Designing a minibinder against a Bet v I/Major latex protein domain

How does a small helical protein hold on to a surface where greasy and charged groups lie side by side? That was the problem posed by this site on a Bet v I/Major latex protein domain-containing protein from Pentapetalae. Alanines, leucines and isoleucines offered nonpolar surface to cover, but among them lay lysines and glutamates, whose charges are costly to shield from water.

Target sequence: MGVITCETNTISSIPPAKLFKASVLDADILIPKILPQAIKNVEILHGDGGVGTIKLITFGDGSQFKNMKQRVDGVDKENYTYNYTIIEGDALMDVLESISYNIKIEPYENGGSICKKTSTYHTKGDVQIKEEDIKAGKEKAIGLFKAIEAYLLANPDAY

Starting binder: DESLASFLEKNADKFEELAEAFEEFLADGFGEDDEEEFLDRLREITDDLDPRAFDIFARLLYAFASFFGIDPEMIERFIEARQ

This is the structural model for those sequences.
């Protein structure tokens, strides 16, 4: 079993409170509305959105993946942190036990935000995850982030 | 002051053209001539957008590319060339 950790920082002009609300607290409803081709549906299987919540994410029809389950591991609305783990699904590609994420949103220049995301890949046995798969995952995460930004730019009064 | 739903309705034809352009590009196997034709199509779709509307489309364009296996860096270069 191996552990690989990556960090991605994304800068946004959206203020931290607004970005956290849209991209973390409301994402389950917003993302399927904005990008149904990528994420078709998010269903809560257990919990109320707090720690221990299990979500079933169904990917869009064009996706190579069908679905995945994620568990909420932490939510801090005061410090804008969010922790979650992908525990099941074909996004694990039969080579991963899980993928854990830590997201922290902090103030940045001109009233904007920096979103710091740490990704931890827990591999099965001695199996290695490919660099291109890590890159593709980062690109999709940035894509979802940009979709939320597009929503907020189109709806400046939303939050 | 435009909501996302209102923006999407007003630009529904452009989103349909975008989806068609993506489908055509994916079907053609990513040749150099196919890439240039795709980028030309994107320029035509976005030519009459004001800067705010283009900014919104550009983000959605990146998002679509990332999920359909198209290199988002190609999209970033398209965005930079427009500016």
């Amino acid at each position: 079993m191996g552990v690989i950790t990556c960090e991605t920082n994304t800068i946004s002009s959206i203020p931290p409170a607004k970005l956290f609300k849209a991209s973390v607290l409301d994402a389950d409803i917003l993302i399927p509305k904005i990008l149904p081709q990528a994420i078709k549906n998010v269903e809560i299987l257990h919990g109320d959105g707090g720690v221990g919540t299990i979500k079933l994410i169904t990917f869009g029809d064009g996706s190579q993946f069908k679905n995945m389950k994620q568990r909420v591991d932490g939510v801090d609305k005061e410090n804008y942190t969010y922790n979650y783990t992908i525990i099941e699904g074909d996004a694990l590609m039969d080579v991963l036990e899980s993928i854990s994420y830590n997201i922290k949103i902090e103030p940045y220049e001109n009233g904007g935000s920096i979103c710091k995301k740490t990704s931890t890949y827990h591999t099965k046995g001695d199996v290695q995850i490919k660099e291109e798969d890590i890159k593709a995952g980062k690109e999709k995460a940035i894509g979802l982030f940009k979709a939320i930004e597009a929503y907020l730019l189109a709806n400046p009064d939303a939050y | 002051d435009e909501s996302l739903a209102s923006f999407l309705e007003k630009n529904a034809d452009k989103f349909e053209e975008l989806a068609e352009a993506f489908e055509e590009f994916l079907a053609d196997g990513f040749g150099e001539d196919d890439e240039e034709e795709f980028l030309d199509r994107l320029r035509e779709i976005t030519d009459d957008l004001d800067p705010r509307a283009f900014d919104i489309f550009a983000r959605l364009l990146y998002a679509f590319a990332s999920f359909f296996g198209i290199d988002p860096e190609m999209i970033e270069r398209f965005i930079e060339a427009r500016q």

All structures and binding effects described here were inferred by computation, and none was measured.

The starting binder leaned mainly on its fourth helix. There, Arg59 formed a salt bridge with target Glu149, while Phe64, Phe67 and Phe68 met the target loop around Gln37. This binder was the first working design, meaning the best so far, on which the next changes were made and against which they were judged.

1. R52E and D55N, both in helix 4, were predicted to destabilize the complex. Binder Arg52 had donated a hydrogen bond to the backbone of target Leu153, whereas glutamate found no lasting partner. Position 55 had none before or after. A negative charge may have been unwelcome near target Glu149 and Asp157, but the effects of the two changes could not be separated. Both were dropped.

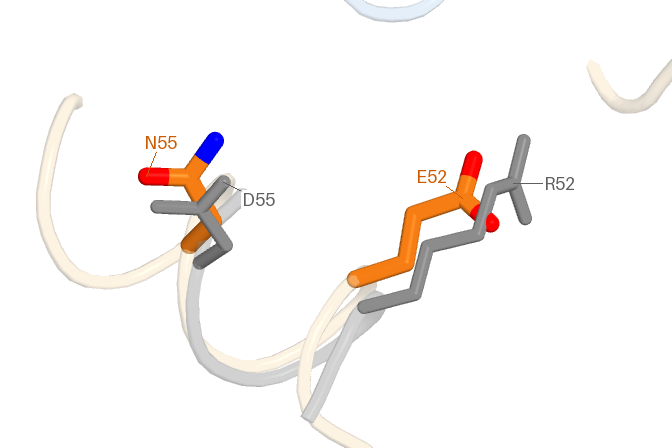
R52E and D55N, with the old binder laid onto the new pose, old side chains gray and new ones orange; target residues, blue in other close-ups, are too distant to appear. Dashes in these pictures mark polar contacts in a single prediction; the text goes by what most predictions agree on, which may be fewer bonds.

2. F67Y, in helix 4, left predicted affinity about level. Like phenylalanine, the tyrosine lay against target Ala38, Lys140 and Leu144, and it added a backbone hydrogen bond with Lys140. The pose shifted, however, and binder Ile56 and Arg59 gave up some packing, which may have offset the new bond. The working design stayed as it was.

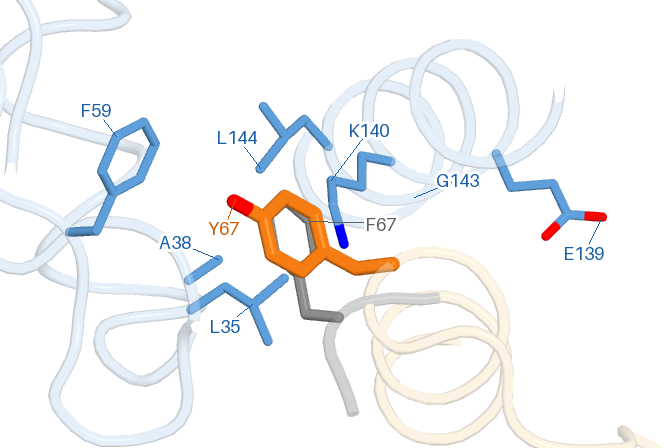
F67Y among target Leu35, Ala38, Lys140 and Leu144.

3. R52K, R59Y and L60A, all in helix 4, brought a large predicted loss and were discarded. The binder could no longer be placed reliably, so only the old contacts offered clues. Tyrosine could not reproduce the salt bridge to target Glu149, alanine had less reach than leucine toward target Ala150, and lysine might have missed the backbone of target Leu153. Any of these could have contributed.

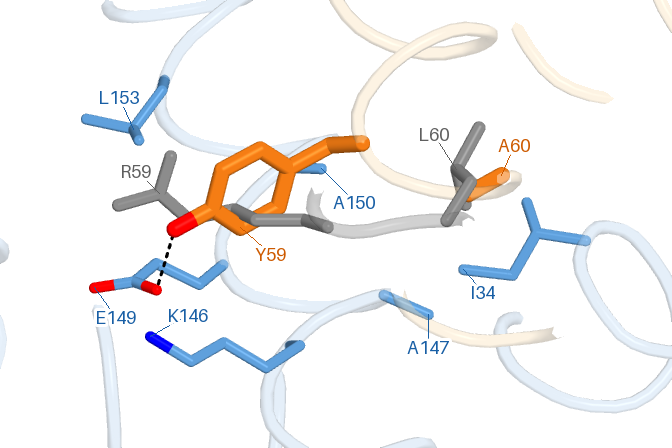
R59Y and L60A beside target Lys146, Glu149, Ala150 and Leu153.

4. L4I in helix 1, together with F67L, was strongly disfavored by the calculation. Again no trustworthy pose emerged. Binder Leu4 had rested on target Ala154, and the ring at position 67 had spanned target Ala38 and Leu144. A smaller leucine may have filled that space poorly, although isoleucine, which suits helices less well than leucine, could have shared the blame. Neither was kept.

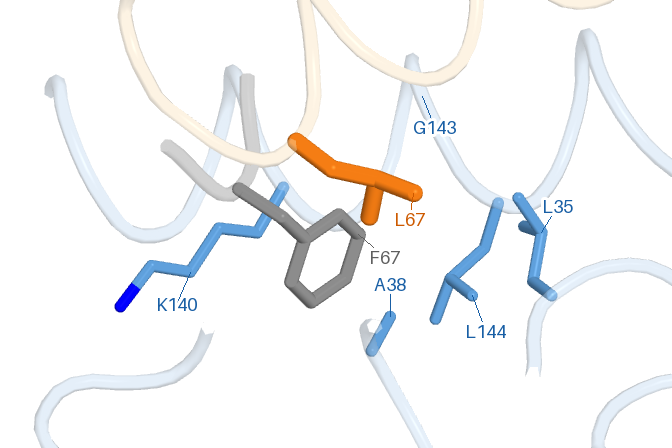
F67L with target Leu35, Ala38, Lys140 and Leu144.

5. E2F, R52H and F67Y made no appreciable difference to predicted affinity. Phe2, in the binder's opening loop, reached target Asn155, and binder Tyr67 repeated its backbone hydrogen bond. Meanwhile, binder His52 only grazed target Leu153, and the salt bridge to target Glu149 disappeared. The bonds made by the two arginines thus seemed dispensable when other contacts formed. The starting binder remained the working design.

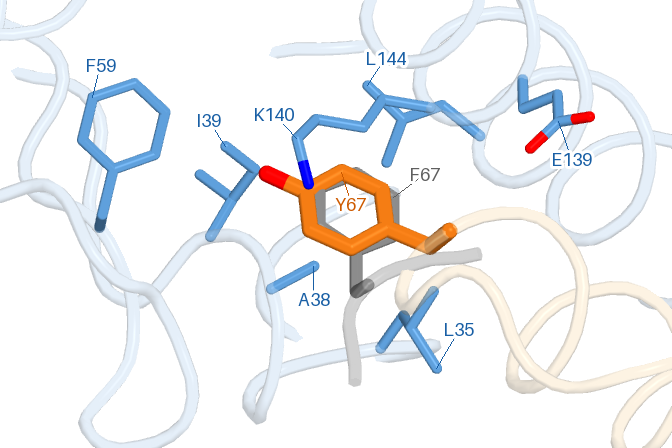
F67Y surrounded by target Ala38, Ile39, Lys140 and Leu144.

6. A19E, in helix 2, was essentially neutral in the calculation and was not adopted. Neither side chain engaged the target, which probably explained why the added charge was tolerated. Elsewhere, binder Ser66 picked up a contact with target Lys140.

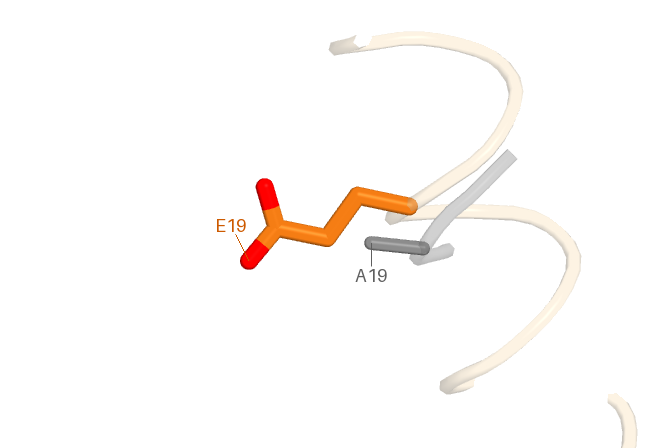
A19E, with the old binder laid onto the new pose and no target residue near enough to draw.

7. With A5S, in helix 1, the predicted stability of the complex hardly moved. The new hydroxyl had no steady partner on the target, just as the alanine had none. Neighboring binder Leu4 gained a contact with target Ile34, to no evident benefit, and the change was set aside.

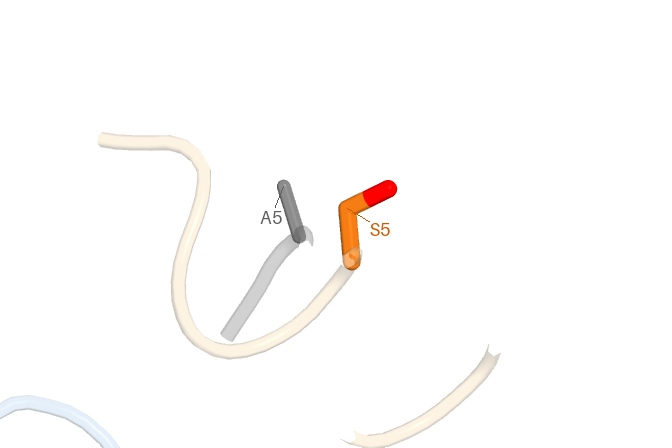
A5S, with no target residue within drawing range.

8. Predicted affinity was lower with S3Q in helix 1 and S66E in helix 4. Binder Gln3 merely brushed the target around Tyr151 and Asn155. Binder Ser66 had lain against target Glu139, whereas glutamate met target Ile142 and Gly143 and formed a salt bridge with Lys146. The pose shifted, and binder Leu4 and Ile56 lost packing. The new salt bridge apparently did not pay for the rearrangement, and both changes were rejected.

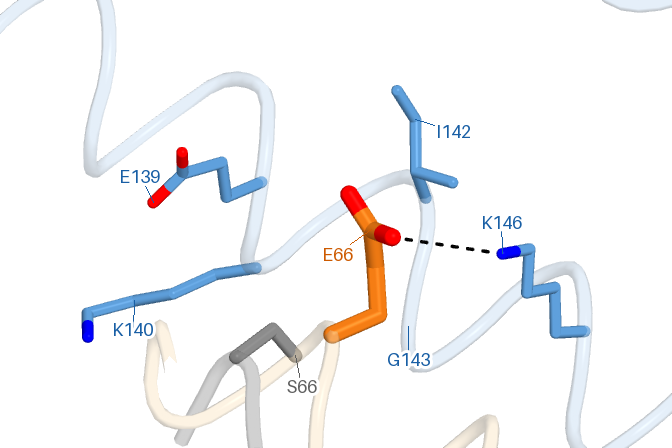
S66E near target Glu139, Ile142, Gly143 and Lys146.

9. L4F, Y62E and F67Y were predicted to stabilize the complex, and all three entered the working design. Binder position 4 traded target Ala154 for a light touch on Asn155 and Pro156. In helix 4, binder Tyr62 had covered target Ile142, Gly143 and Lys146, while glutamate only skimmed the oppositely charged lysine. Binder Tyr67 made its backbone hydrogen bond, and binder Phe22 and Leu26 closed on target Gln37. Since F67Y alone had been neutral, the gain probably needed at least one of its companions, though their sparse contacts did not show why.

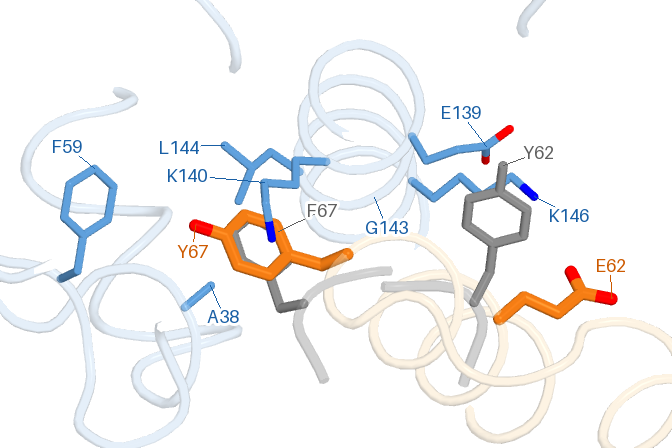
F67Y and Y62E with target Ala38, Lys140, Leu144 and Lys146.

10. L8N, in the loop after helix 1, gave a predicted gain and was carried forward. The leucine had glanced off target Asn155, and the asparagine was just as loosely associated with target Ala154. A polar side chain may have suited this edge of the interface, but the contacts themselves did not explain the result.

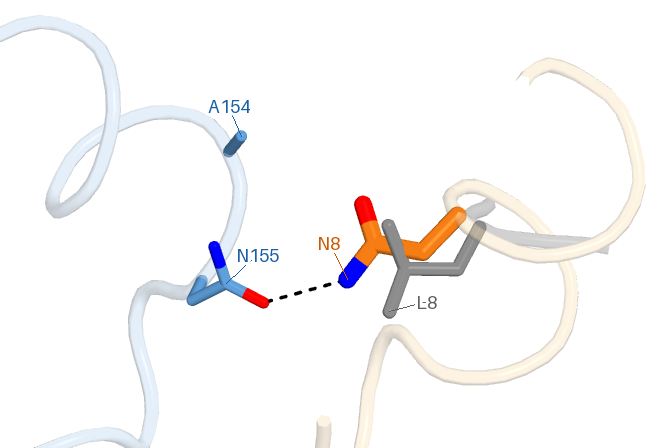
L8N next to target Ala154 and Asn155.

11. D1E, N8T and F68W were predicted to destabilize the complex severely. The binder's two loop positions lost their faint target contacts. In helix 4, binder Phe68 had rested on target Gln37 and Ala38; tryptophan kept Gln37 but exchanged Ala38 for target Gly62 and Ser63. Binder Leu26 and Phe64 also lost packing, suggesting that the larger ring disturbed its neighbors, although it was never tested alone. All three were dropped.

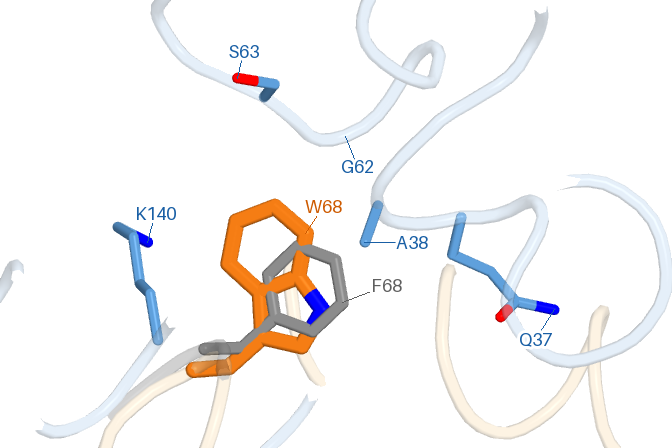
F68W beside target Gln37, Ala38, Gly62 and Ser63.

12. F22M in helix 2 and F68L in helix 4 made predicted affinity far lower, and were not retained. The two rings had covered the same target loop, the first at Leu35 and Gln37 and the second at Gln37 and Ala38. Without them, the calculation settled on no dependable arrangement. Both replacements were nonpolar, so ring size or shape probably mattered at one position or both.

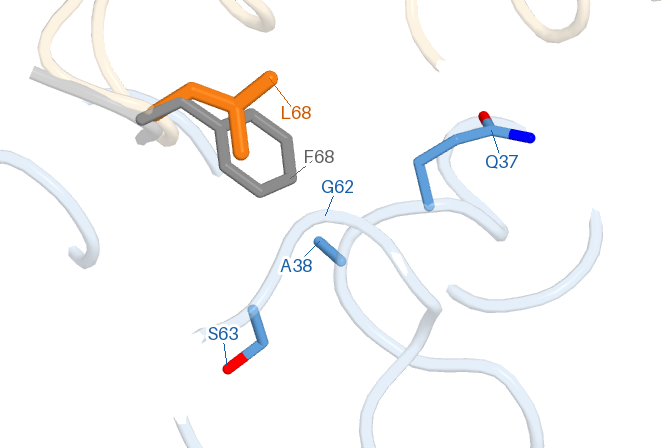
F68L with target Gln37, Ala38, Gly62 and Ser63.

13. D33E, in helix 3, was neither favored nor disfavored by the calculation. It preserved the charge and lengthened a side chain that had no lasting target contact in either form. The working design kept its aspartate.

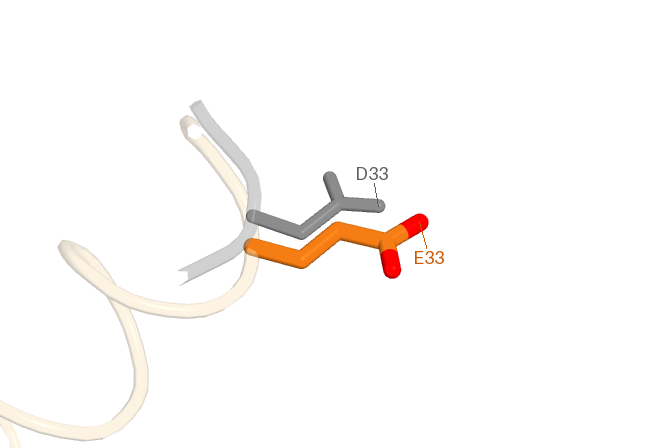
D33E, with no target residue close enough to show.

14. Predicted affinity was higher with E2L and E23M, and both joined the working design. Binder position 2 stayed clear of the target, while Met23, in helix 2, lay against target Gln37 as the glutamate had. The pose shifted: binder Ser3 hydrogen-bonded to the backbone of target Lys33 and binder Ser6 met target Tyr151, while binder Phe22 and Leu26 left target Gln37. Removing two negative charges may have let helix 1 settle differently, but neither change could be credited alone.

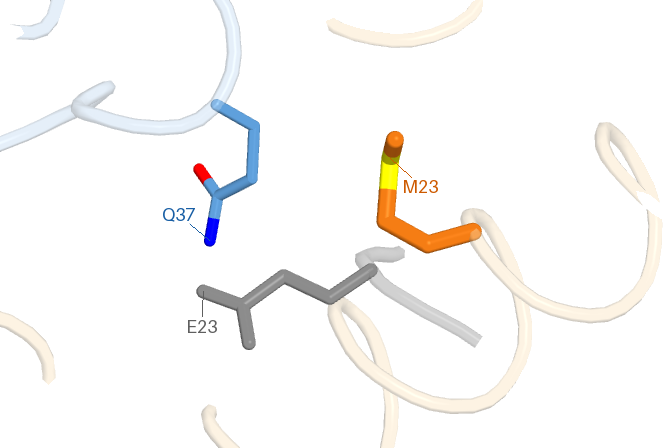
E23M and target Gln37.

15. F7V, E62A and Y67N produced a large predicted loss and were abandoned. In helix 1, binder Phe7 had bridged target Ile34, Ala150 and Tyr151, whereas valine met Ala154 and Asn155 instead. Binder Asn67 hydrogen-bonded to the backbone of target Lys140 and touched target Leu35, but lost the ring's packing against Ala38, Lys140 and Leu144. Binder position 62 remained marginal. Losing one or both aromatic rings seemed the likeliest cause.

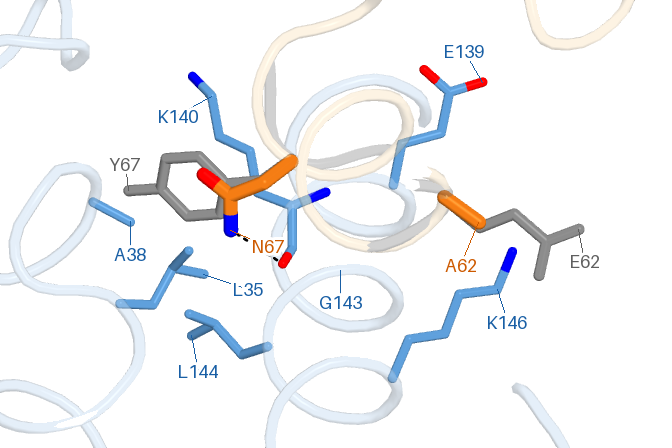
Y67N and E62A among target Leu35, Ala38, Lys140, Leu144 and Lys146.

16. A65L, in helix 4, was disfavored by the calculation and left out. Neither residue held a target contact, so the effect was presumably indirect, perhaps through extra bulk within the binder. Binder Leu2 and Phe4 gained packing, but Ser3 let go of target Lys33 and Ser6 of target Tyr151.

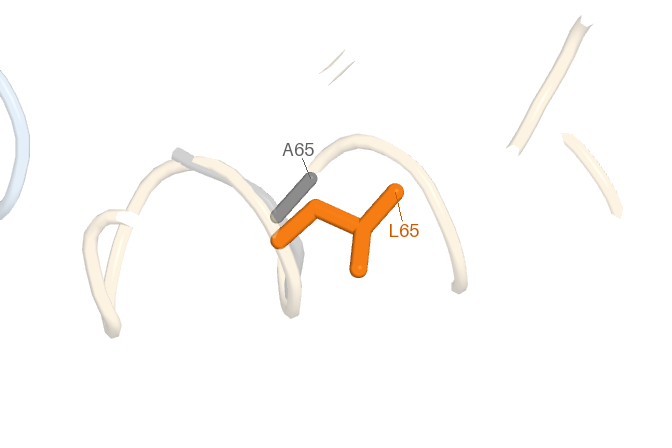
A65L, with no target residue near enough to appear.

The best design overall was design 14, which carried E2L, L4F, L8N, E23M, Y62E and F67Y. Its predicted affinity was far higher than that of the starting binder, and its interface was modelled with confidence.

Final binder: DLSFASFNEKNADKFEELAEAFMEFLADGFGEDDEEEFLDRLREITDDLDPRAFDIFARLLEAFASYFGIDPEMIERFIEARQ

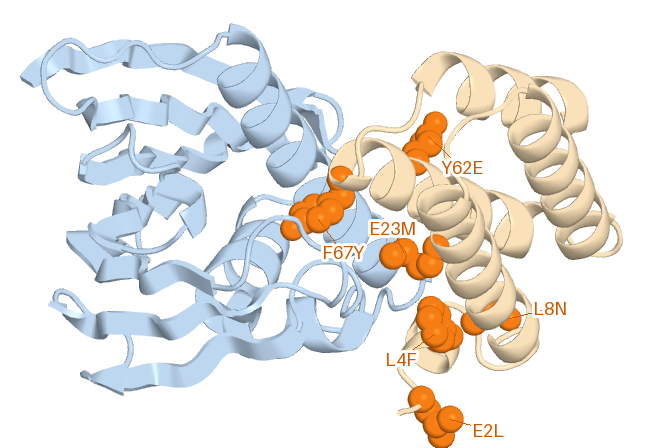
The whole final complex, with the target pale blue, the binder pale orange and side chains that differ from the start as orange spheres.

So what did this target want? The predictions favored aromatic side chains over its nonpolar patches. At binder position 67, phenylalanine or tyrosine covered target Ala38, Lys140 and Leu144. Binder Phe64 and Phe68 lay on the loop around target Gln37, joined by binder Met23, and binder Phe7 spanned target Ile34, Ala150 and Tyr151.

Around those rings, the favored design used binder Ile56 and Ala63 for further packing and the small serines at positions 3 and 66 for hydrogen bonds to the target backbone. Binder Arg52 and Arg59 supplied a bond to target Leu153 and a salt bridge to target Glu149, though neither appeared indispensable. At the rim, asparagine was preferred to leucine at binder position 8.

The predictions went against leucine at binder position 65, and against designs that put glutamate at 52 or 66, enlarged the ring at 68, or replaced Arg52, Arg59 and Leu60 together. They also went strongly against designs that removed the rings at 7, 22, 67 or 68. Apart from position 65, these warnings came from combined changes, so they applied most firmly to the combinations tried.